The binder covers a patch on the target where strands, one helix and a stretch of loop meet. The target is a DUF1488 family protein from bacteria (the sequence may be one domain of it), and the binder is a 93-residue minibinder.

Target sequence: MTVRPNTTVDFRDARYLTWNGFRKQAQFWVRVGRDEVLCRVSRDALVRRLGHIDTDRDLLQAARANFDEITQRCAALIDASRFERDGSVLLGPDDWNASATPA

Starting binder sequence: SRGYTLEDLIEFIDVIDEFLTSENELIFDFAADMSNILPELLASGDVRDPRLVRRAREAFEEFLERLREEGVDTEEARRLVSAVEDFLRQVES

Backbone model:
């Protein structure tokens, strides 16, 4: 019996939040309707929100520990139609609440 | 008995994910490159998609050159190299 593989993967899992060293950002994909949107969180936004962390590796791990908040913030950008020219959303340092209140 | 499957790719993504905690910058950078490519390959539904497999091969070749240039020959690096070689052998036909 052959059924076409199901390629609908829910990328809203922290293991799909990864690091782009060239662009200095964390990134992951979100499905919006029939499209996939690249969600990006700049290194500067992460440092401002999560504190100074010495390495990109440790910053990625801290971002993964806060994945639910990051997803909510990126979803808010999508809902506000705050798309970059390439169709992605970018959570920059000024787009993220500076509050240090943990959830 | 059949070839490389989407389930095999999911397992490989989990293997690569282990290296995203590496203290070695070369290993972390390469694992991050792969972690950008492999989910796209999975979403395509074609584990042999030639564009994405070529991107993975190119990233791997750059990684090997960097390991050679910096003289990195650790058990961690060898394990990652072996895992990626096995993956590429299976998806490059």
């Amino acid at each position: 019996m052959t059924v076409r593989p199901n390629t609908t993967v829910d990328f809203r899992d922290a293991r799909y939040l990864t690091w782009n060293g060239f662009r200095k950002q964390a990134q992951f994909w979100v499905r919006v309707g029939r499209d996939e949107v690249l969600c990006r969180v700049s290194r500067d936004a992460l440092v401002r929100r999560l504190g100074h962390i010495d390495t990109d590796r440790d910053l990625l791990q801290a971002a993964r520990a806060n994945f639910d908040e990051i997803t909510q913030r990126c979803a808010a950008l999508i809902d506000a139609s705050r798309f970059e020219r390439d169709g992605s959303v970018l959570l920059g340092p000024d787009d993220w609440n500076a509050s240090a209140t943990p959830a | 008995s059949r070839g490389y499957t989407l389930e095999d790719l999911i397992e490989f993504i989990d293997v690569i994910d282990e290296f995203l905690t590496s203290e070695n910058e070369l290993i972390f950078d390469f694992a991050a490159d792969m972690s950008n490519i492999l989910p796209e390959l999975l979403a395509s539904g074609d584990v042999r998609d030639p564009r994405l497999v070529r991107r993975a091969r190119e990233a791997f070749e750059e990684f090997l050159e960097r390991l050679r240039e910096e003289g990195v020959d650790t058990e961690e690096a060898r394990r990652l190299v072996s895992a990626v070689e096995d993956f590429l052998r299976q998806v490059e036909s």

The target's helices contribute Arg15, Tyr16, Asp56, Arg57, Leu60, Gln61 and Arg64. Its strands add Thr18, Trp19, Asn20, Gln27, Trp29 and Glu36, and its loops add Asn6 to Val9 and Phe11. The patch is therefore part greasy and aromatic, part positively charged.

The binder meets it with two helices and the loop between them. On the first helix, Ile13 sat on the target's Tyr16, while Asp14 and Asp17 formed salt bridges with Arg15 and Arg64. On the second, Phe28 covered Trp19, Asp56, Arg57 and Leu60, and Asn36 hydrogen-bonded to Gln27 and the backbone of Trp19.

Every structure here is a computed model, and every gain, loss or standstill below is a computational estimate, not a measurement. Each candidate was compared with the working design, meaning the best one so far.

### Candidate 1: I13K

This substitution swapped a greasy side chain for a long, positively charged one on the binder's first helix. Ile13 had packed against the target's Tyr16. The candidate scored below the working design, which stayed unchanged. The model gave no trustworthy placement for Lys13, so its new contacts are unknown. A likely reason is that a charged group is a poor stand-in for a greasy one against an aromatic ring, especially with the target's Arg15 nearby.

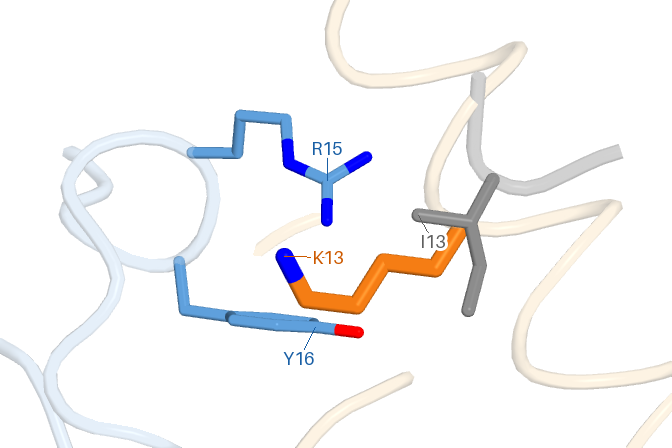
Close-up of I13K with the target's Arg15 and Tyr16 in blue, the old side chain in gray and the new one in orange. Here and below, any dashes link polar atoms that lie close in one sampled model; the text goes by what most predictions agree on, which may be fewer bonds.

### Candidate 2: F28M

Phe28, on the binder's second helix, touched Trp19, Asp56, Arg57 and Leu60 of the target. Here it became Met, still greasy but without a ring. The substitution is predicted to impair binding severely, and it was not kept. No reliable pose came out for Met28. Losing the aromatic ring beside Trp19 probably matters, though that is an inference.

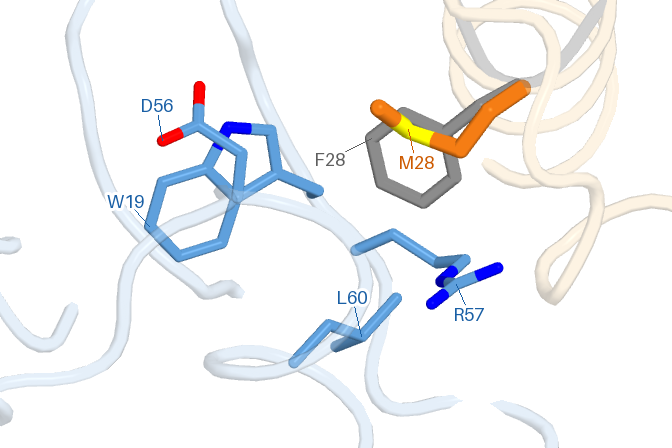
Close-up of F28M, laid onto the earlier design's pose, with the target's Trp19, Asp56, Arg57 and Leu60.

### Candidate 3: A32K/N36Y

Both positions lie on the second helix. Ala32 rested on the target's Trp19, and the side chain of Asn36 hydrogen-bonded to Gln27 and to the backbone of Trp19. Predicted affinity fell by a wide margin, so neither substitution was carried forward. The variant could not be placed with confidence. Two large side chains replaced two smaller ones, and Tyr lacks the amide that Asn36 had used, but the pair cannot show which change did more harm.

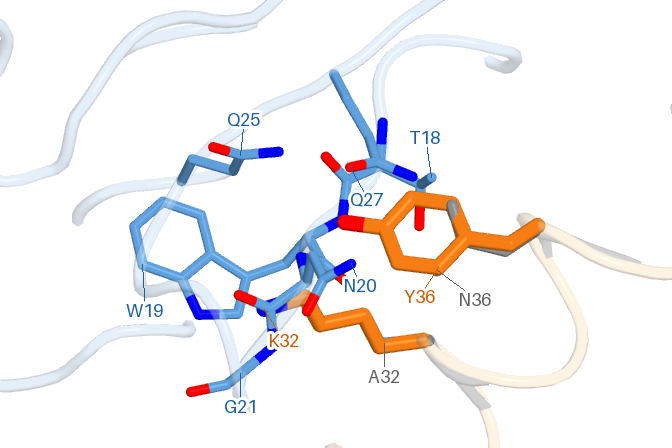
Close-up of A32K and N36Y, laid onto the earlier design's pose, with the target's Thr18, Trp19, Asn20, Gly21, Gln25 and Gln27.

### Candidate 4: L20E/F28L

Leu20, near the end of the first helix, hydrogen-bonded to the target's Gln61 through its backbone. Phe28 made the broad contact described above. With Glu and Leu in their places, the candidate scored far below the working design, which was left as it was. Again the predicted pose was too uncertain to read. Leu28 has no aromatic ring, just as Met28 had none, which may be part of the cause; the share due to Glu20 is unresolved.

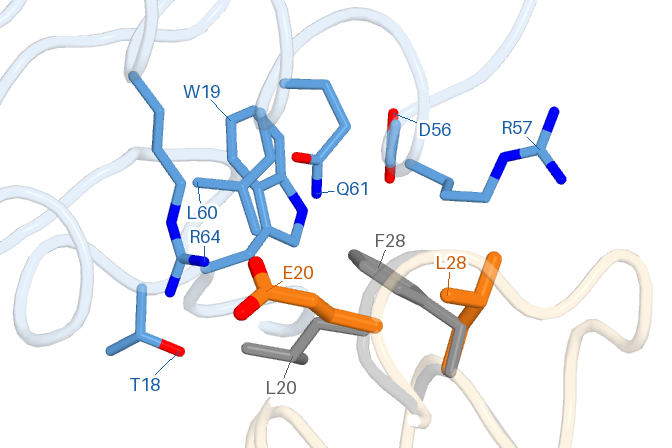
Close-up of L20E and F28L, laid onto the earlier design's pose, with the target's Thr18, Trp19, Asp56, Arg57, Leu60, Gln61 and Arg64.

### Candidate 5: T21S/A32Y

Thr21, on the first helix, only grazed the target's Arg57 and Gln61, while Ala32 sat on Trp19. The first substitution trimmed a side chain slightly; the second added a large aromatic one. Together they are predicted to impair binding badly, and both were dropped. The model offered no dependable contacts for either residue. Tyr may simply be too big for the space Ala32 occupied, although the pairing leaves this unproven.

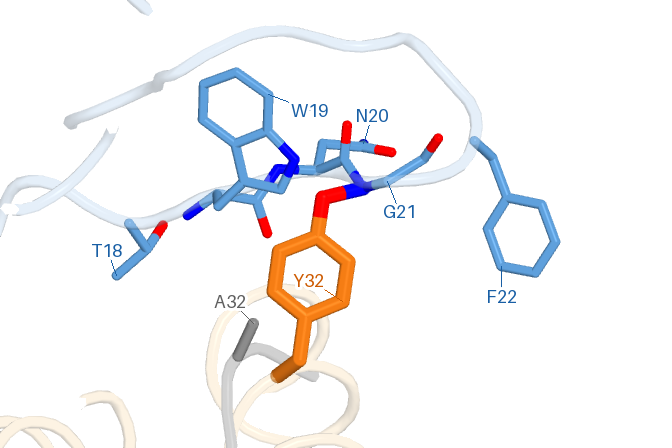
Close-up of A32Y with the target's Thr18, Trp19, Asn20, Gly21 and Phe22.

### Candidate 6: L20I/E23M

Leu20 held Gln61 through its backbone, and Glu23, in the loop, lightly touched the target's Arg57. Predicted affinity dropped steeply, and the working design stood. Where the new side chains would sit is unclear. E23M removes a negative charge beside an arginine, a plausible cost, but the contacts do not explain how much each substitution contributed.

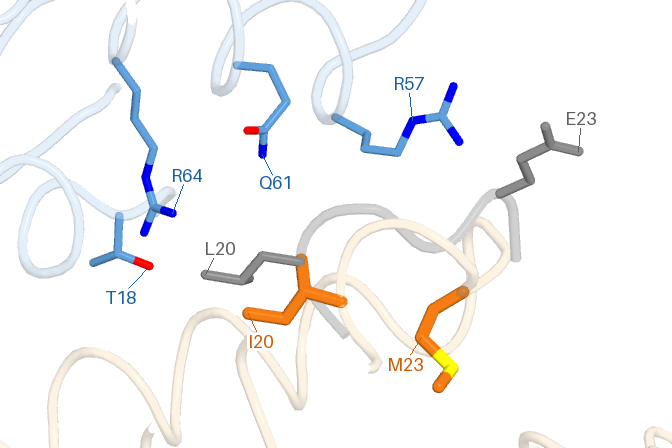
Close-up of L20I and E23M, laid onto the earlier design's pose, with the target's Thr18, Arg57, Gln61 and Arg64.

### Candidate 7: L42I

Leu42, on the second helix, packed on the target's Val9. Ile is equally greasy but branches differently. The candidate scored above the working design, so L42I was carried forward. Ile42 reached both Val9 and Phe11. Elsewhere, the binder's Leu6 gained contact with Val9 and Ala43 with Glu36, while Ala32 lost most of its hold on Trp19. The likely benefit is a broader greasy contact.

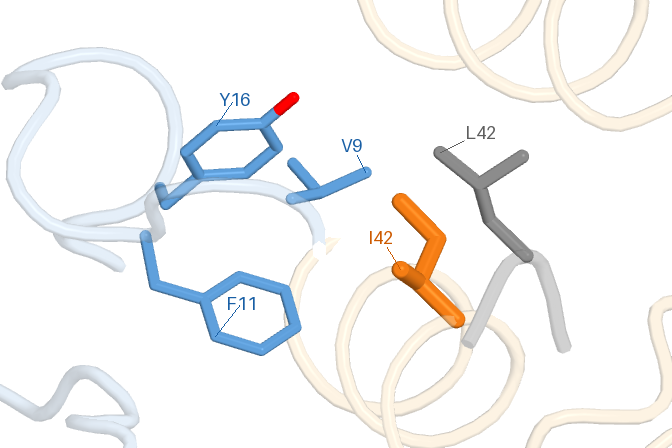
Close-up of L42I with the target's Val9, Phe11 and Tyr16.

### Candidate 8: A32T

In the updated working design, Ala32 only skimmed the target's Trp19. Thr is somewhat larger and carries a hydroxyl. This substitution is predicted to weaken binding, and Ala32 was retained. Thr32 actually packed on Trp19 more fully than Ala had, so the contacts do not explain the loss. The added bulk or polarity may be unwelcome there.

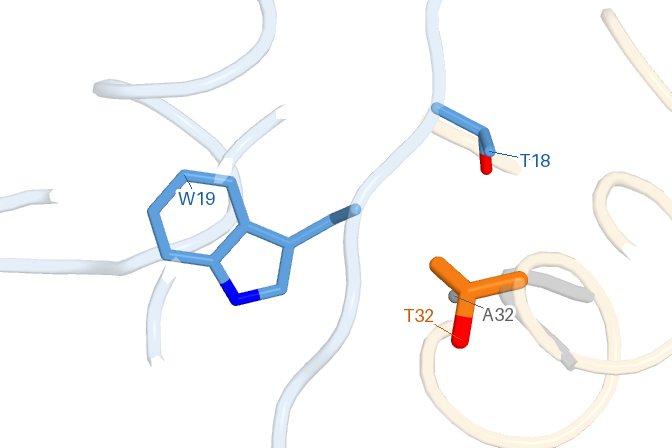
Close-up of A32T with the target's Thr18 and Trp19.

### Candidate 9: D14E/A43P

Asp14 formed a salt bridge with the target's Arg15, and Ala43 packed on Phe11 and Glu36. Glu keeps the charge on a longer arm, whereas Pro puts a rigid residue in the second helix. Scoring below the working design, the pair was set aside. Glu14 kept the salt bridge. Pro43 kept Glu36 but lost Phe11, Glu40 let go of Trp29, and Ala32 regained Trp19. Proline tends to disturb helices, which makes it the likelier culprit, not a proven one.

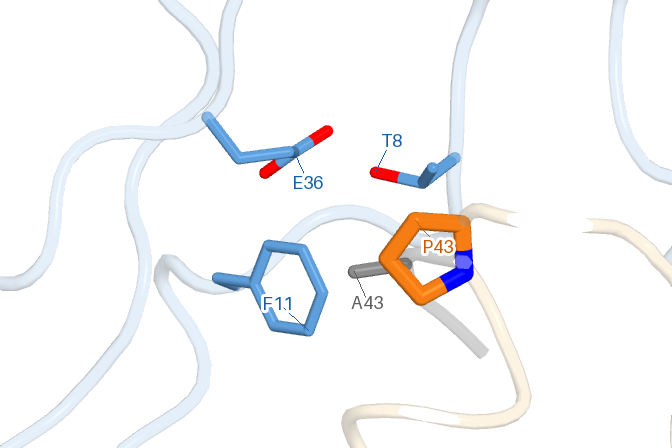
Close-up of A43P with the target's Thr8, Phe11 and Glu36.

### Candidate 10: P39V

Pro39, on the second helix, made only slight contact with the target's Phe11 and Trp29. Val is greasy too, but lacks proline's rigid ring. Predicted affinity rose strongly, and P39V joined L42I in the working design. Val39 packed on Phe11 and Tyr16. The gain probably reflects better greasy contact with these aromatic residues, perhaps helped by removing a proline from a helix.

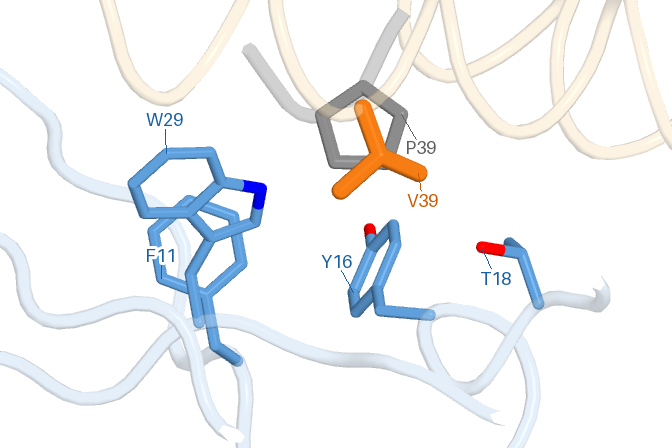
Close-up of P39V with the target's Phe11, Tyr16, Thr18 and Trp29.

### Candidate 11: D17Q

Asp17, on the first helix, formed a salt bridge with the target's Arg64. Gln is longer and uncharged. The candidate scored level with the working design, and Asp17 stayed. Gln17 hydrogen-bonded to Arg64 and to the backbone of Arg15, and also packed on Arg15. These extra polar contacts may have made up for the lost charge.

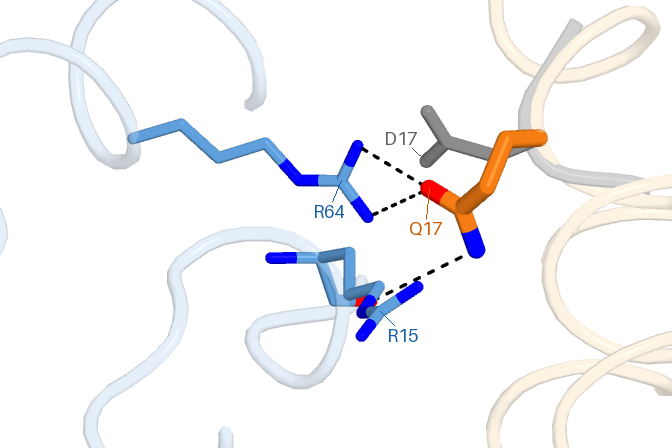
Close-up of D17Q with the target's Arg15 and Arg64.

### Candidate 12: E40D

Glu40, on the second helix, packed on the target's Trp29. Asp has the same charge on a shorter side chain. Predicted binding was essentially unchanged, so Glu40 remained. Asp40 hydrogen-bonded to Trp29 instead of packing on it, while Val39 lost Phe11. One change may have balanced the other.

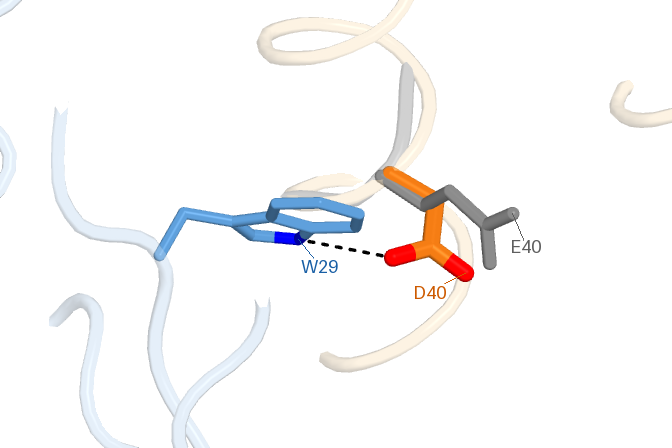
Close-up of E40D with the target's Trp29.

### Candidate 13: S22W/E40L

Ser22, in the loop, hydrogen-bonded through its backbone to the target's Arg57, and Glu40 packed on Trp29. The pair put a large aromatic residue at the first site and a greasy one at the second. It is predicted to impair binding greatly, and neither was adopted. Trp22 merely brushed Arg57, without the hydrogen bond, while Leu40 still packed on Trp29. Ile10 lost Val9, and Ala43 lost Trp29. The bulk of Trp22 may have disturbed the loop, but the two effects were not separated.

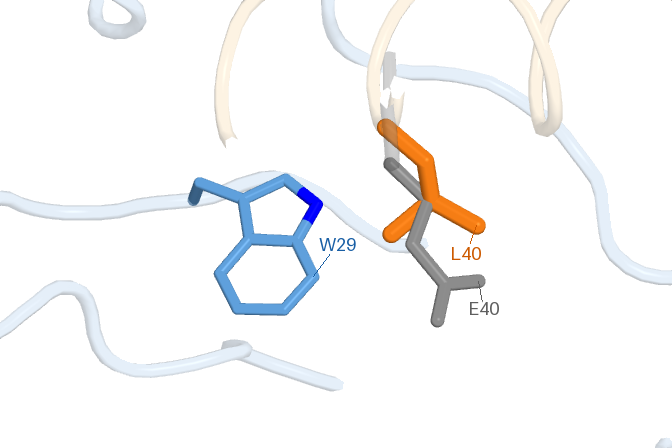
Close-up of E40L with the target's Trp29.

### Candidate 14: T21H

Thr21 had only light contact with the target's Arg57 and Gln61. His is larger and has an aromatic ring. The substitution made no meaningful difference to predicted affinity, and Thr21 was kept. His21 packed on Gln61, and the neighboring Leu20 gained contact with Leu60. Why this added contact brought no gain is not evident from the model.

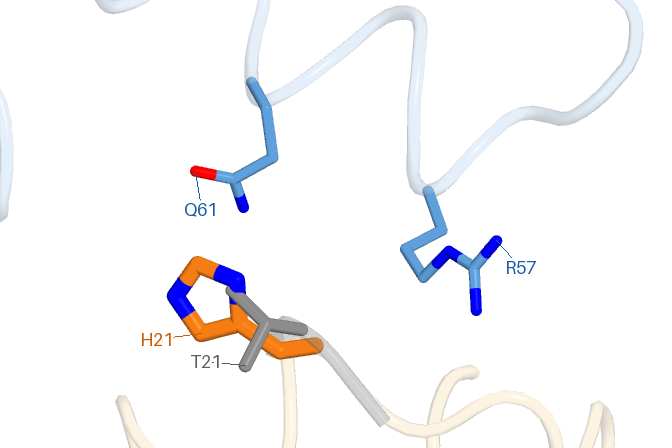
Close-up of T21H with the target's Arg57 and Gln61.

### Candidate 15: I10M/L20M

Both residues are on the first helix: Ile10 packed on the target's Val9, and Leu20 hydrogen-bonded to Gln61 through its backbone. Two flexible Met side chains took over. Predicted affinity fell, and the original residues stayed. Met10 still packed on Val9, but Met20 made only faint contact with Arg57, Leu60, Gln61 and Arg64, and the hydrogen bond was gone. That loss may account for the drop, though Met10 cannot be cleared.

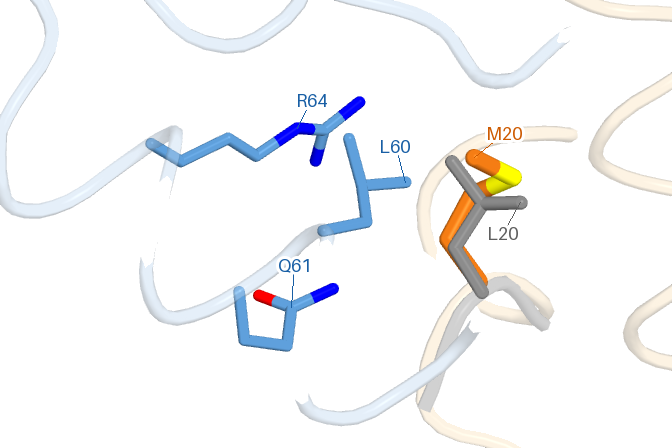
Close-up of L20M with the target's Leu60, Gln61 and Arg64.

### Candidate 16: D14T/A32K

Asp14 held the target's Arg15 in a salt bridge, and Ala32 lightly touched Trp19. One substitution removed a negative charge, and the other introduced a long, positive side chain. The candidate scored far below the working design and was not kept. No believable pose emerged to show new contacts. Thr cannot form the salt bridge, and Lys is much bulkier than Ala; either or both could be responsible.

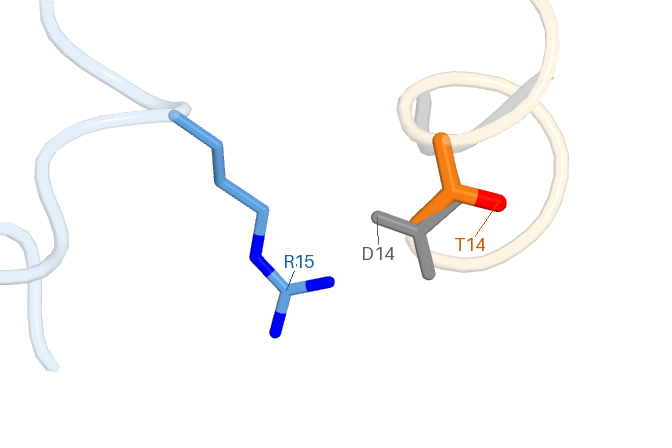
Close-up of D14T, laid onto the earlier design's pose, with the target's Arg15.

### Candidate 17: L6E/S35A

Leu6, on the first helix, packed on the target's Val9, and Ser35, on the second, packed on Thr18. The pair exchanged a greasy residue for a charged one and a polar residue for a small greasy one. It is predicted to improve binding, and both substitutions entered the working design. Glu6 hydrogen-bonded to Thr7 and Thr8, while Ala35 barely met Thr18. Ile42 also gained Thr7, and the backbone of Ala43 hydrogen-bonded to Asn6. Glu6 suits the polar threonines, but the credit cannot be divided.

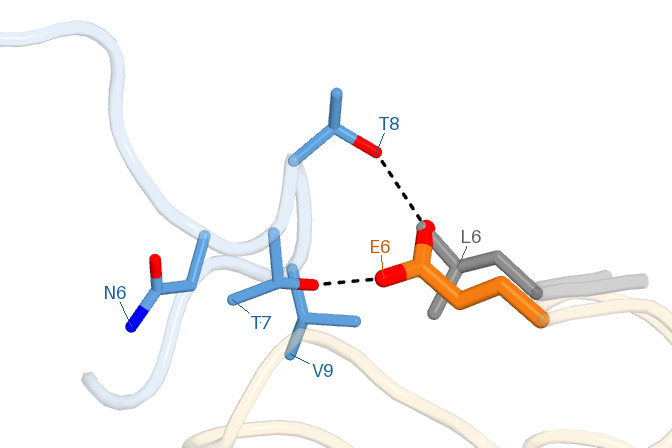
Close-up of L6E with the target's Asn6, Thr7, Thr8 and Val9.

### The final design

The best design overall carried L6E, S35A, P39V and L42I, and its predicted affinity was far above that of the start.

Final binder sequence: SRGYTEEDLIEFIDVIDEFLTSENELIFDFAADMANILVELIASGDVRDPRLVRRAREAFEEFLERLREEGVDTEEARRLVSAVEDFLRQVES

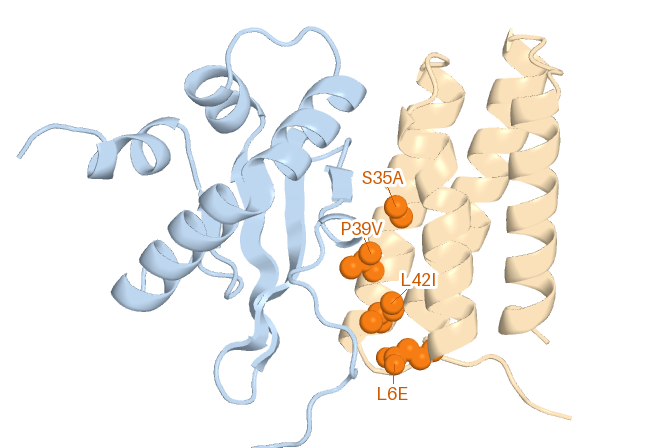
The whole final complex, with the target in pale blue, the binder in pale orange and the side chains that differ from the start as orange spheres.

### What this target wants from a binder

The predictions favor a greasy second helix against the target's aromatic residues. Position 28 wants Phe: both replacements lacked a ring and did far worse, though only Met was tried alone. Val39 and Ile42 are the clearest gains, each seen in isolation. Position 32 favors small Ala; Thr alone lowered the prediction, and the larger Lys and Tyr appeared only in pairs that fared much worse. Proline at 43 is best avoided, with some doubt, since it was tried alongside D14E.

On the first helix, Ile13 should stay greasy. Acidic residues suit the target's arginines: Asp14 pairs with Arg15 and Asp17 with Arg64, though Gln served about equally well at 17. Leu20 is the safe choice, as every pair that replaced it did worse. Glu6 looks useful beside Thr7 and Thr8, but was tested only with S35A.

Some positions are tolerant or unsettled. Thr or His at 21 made little difference, as did Glu or Asp at 40. Keeping Ser22 and Asn36 is sensible for their hydrogen bonds, although their replacements were never tested alone. More contact was not always better, as Thr32 showed.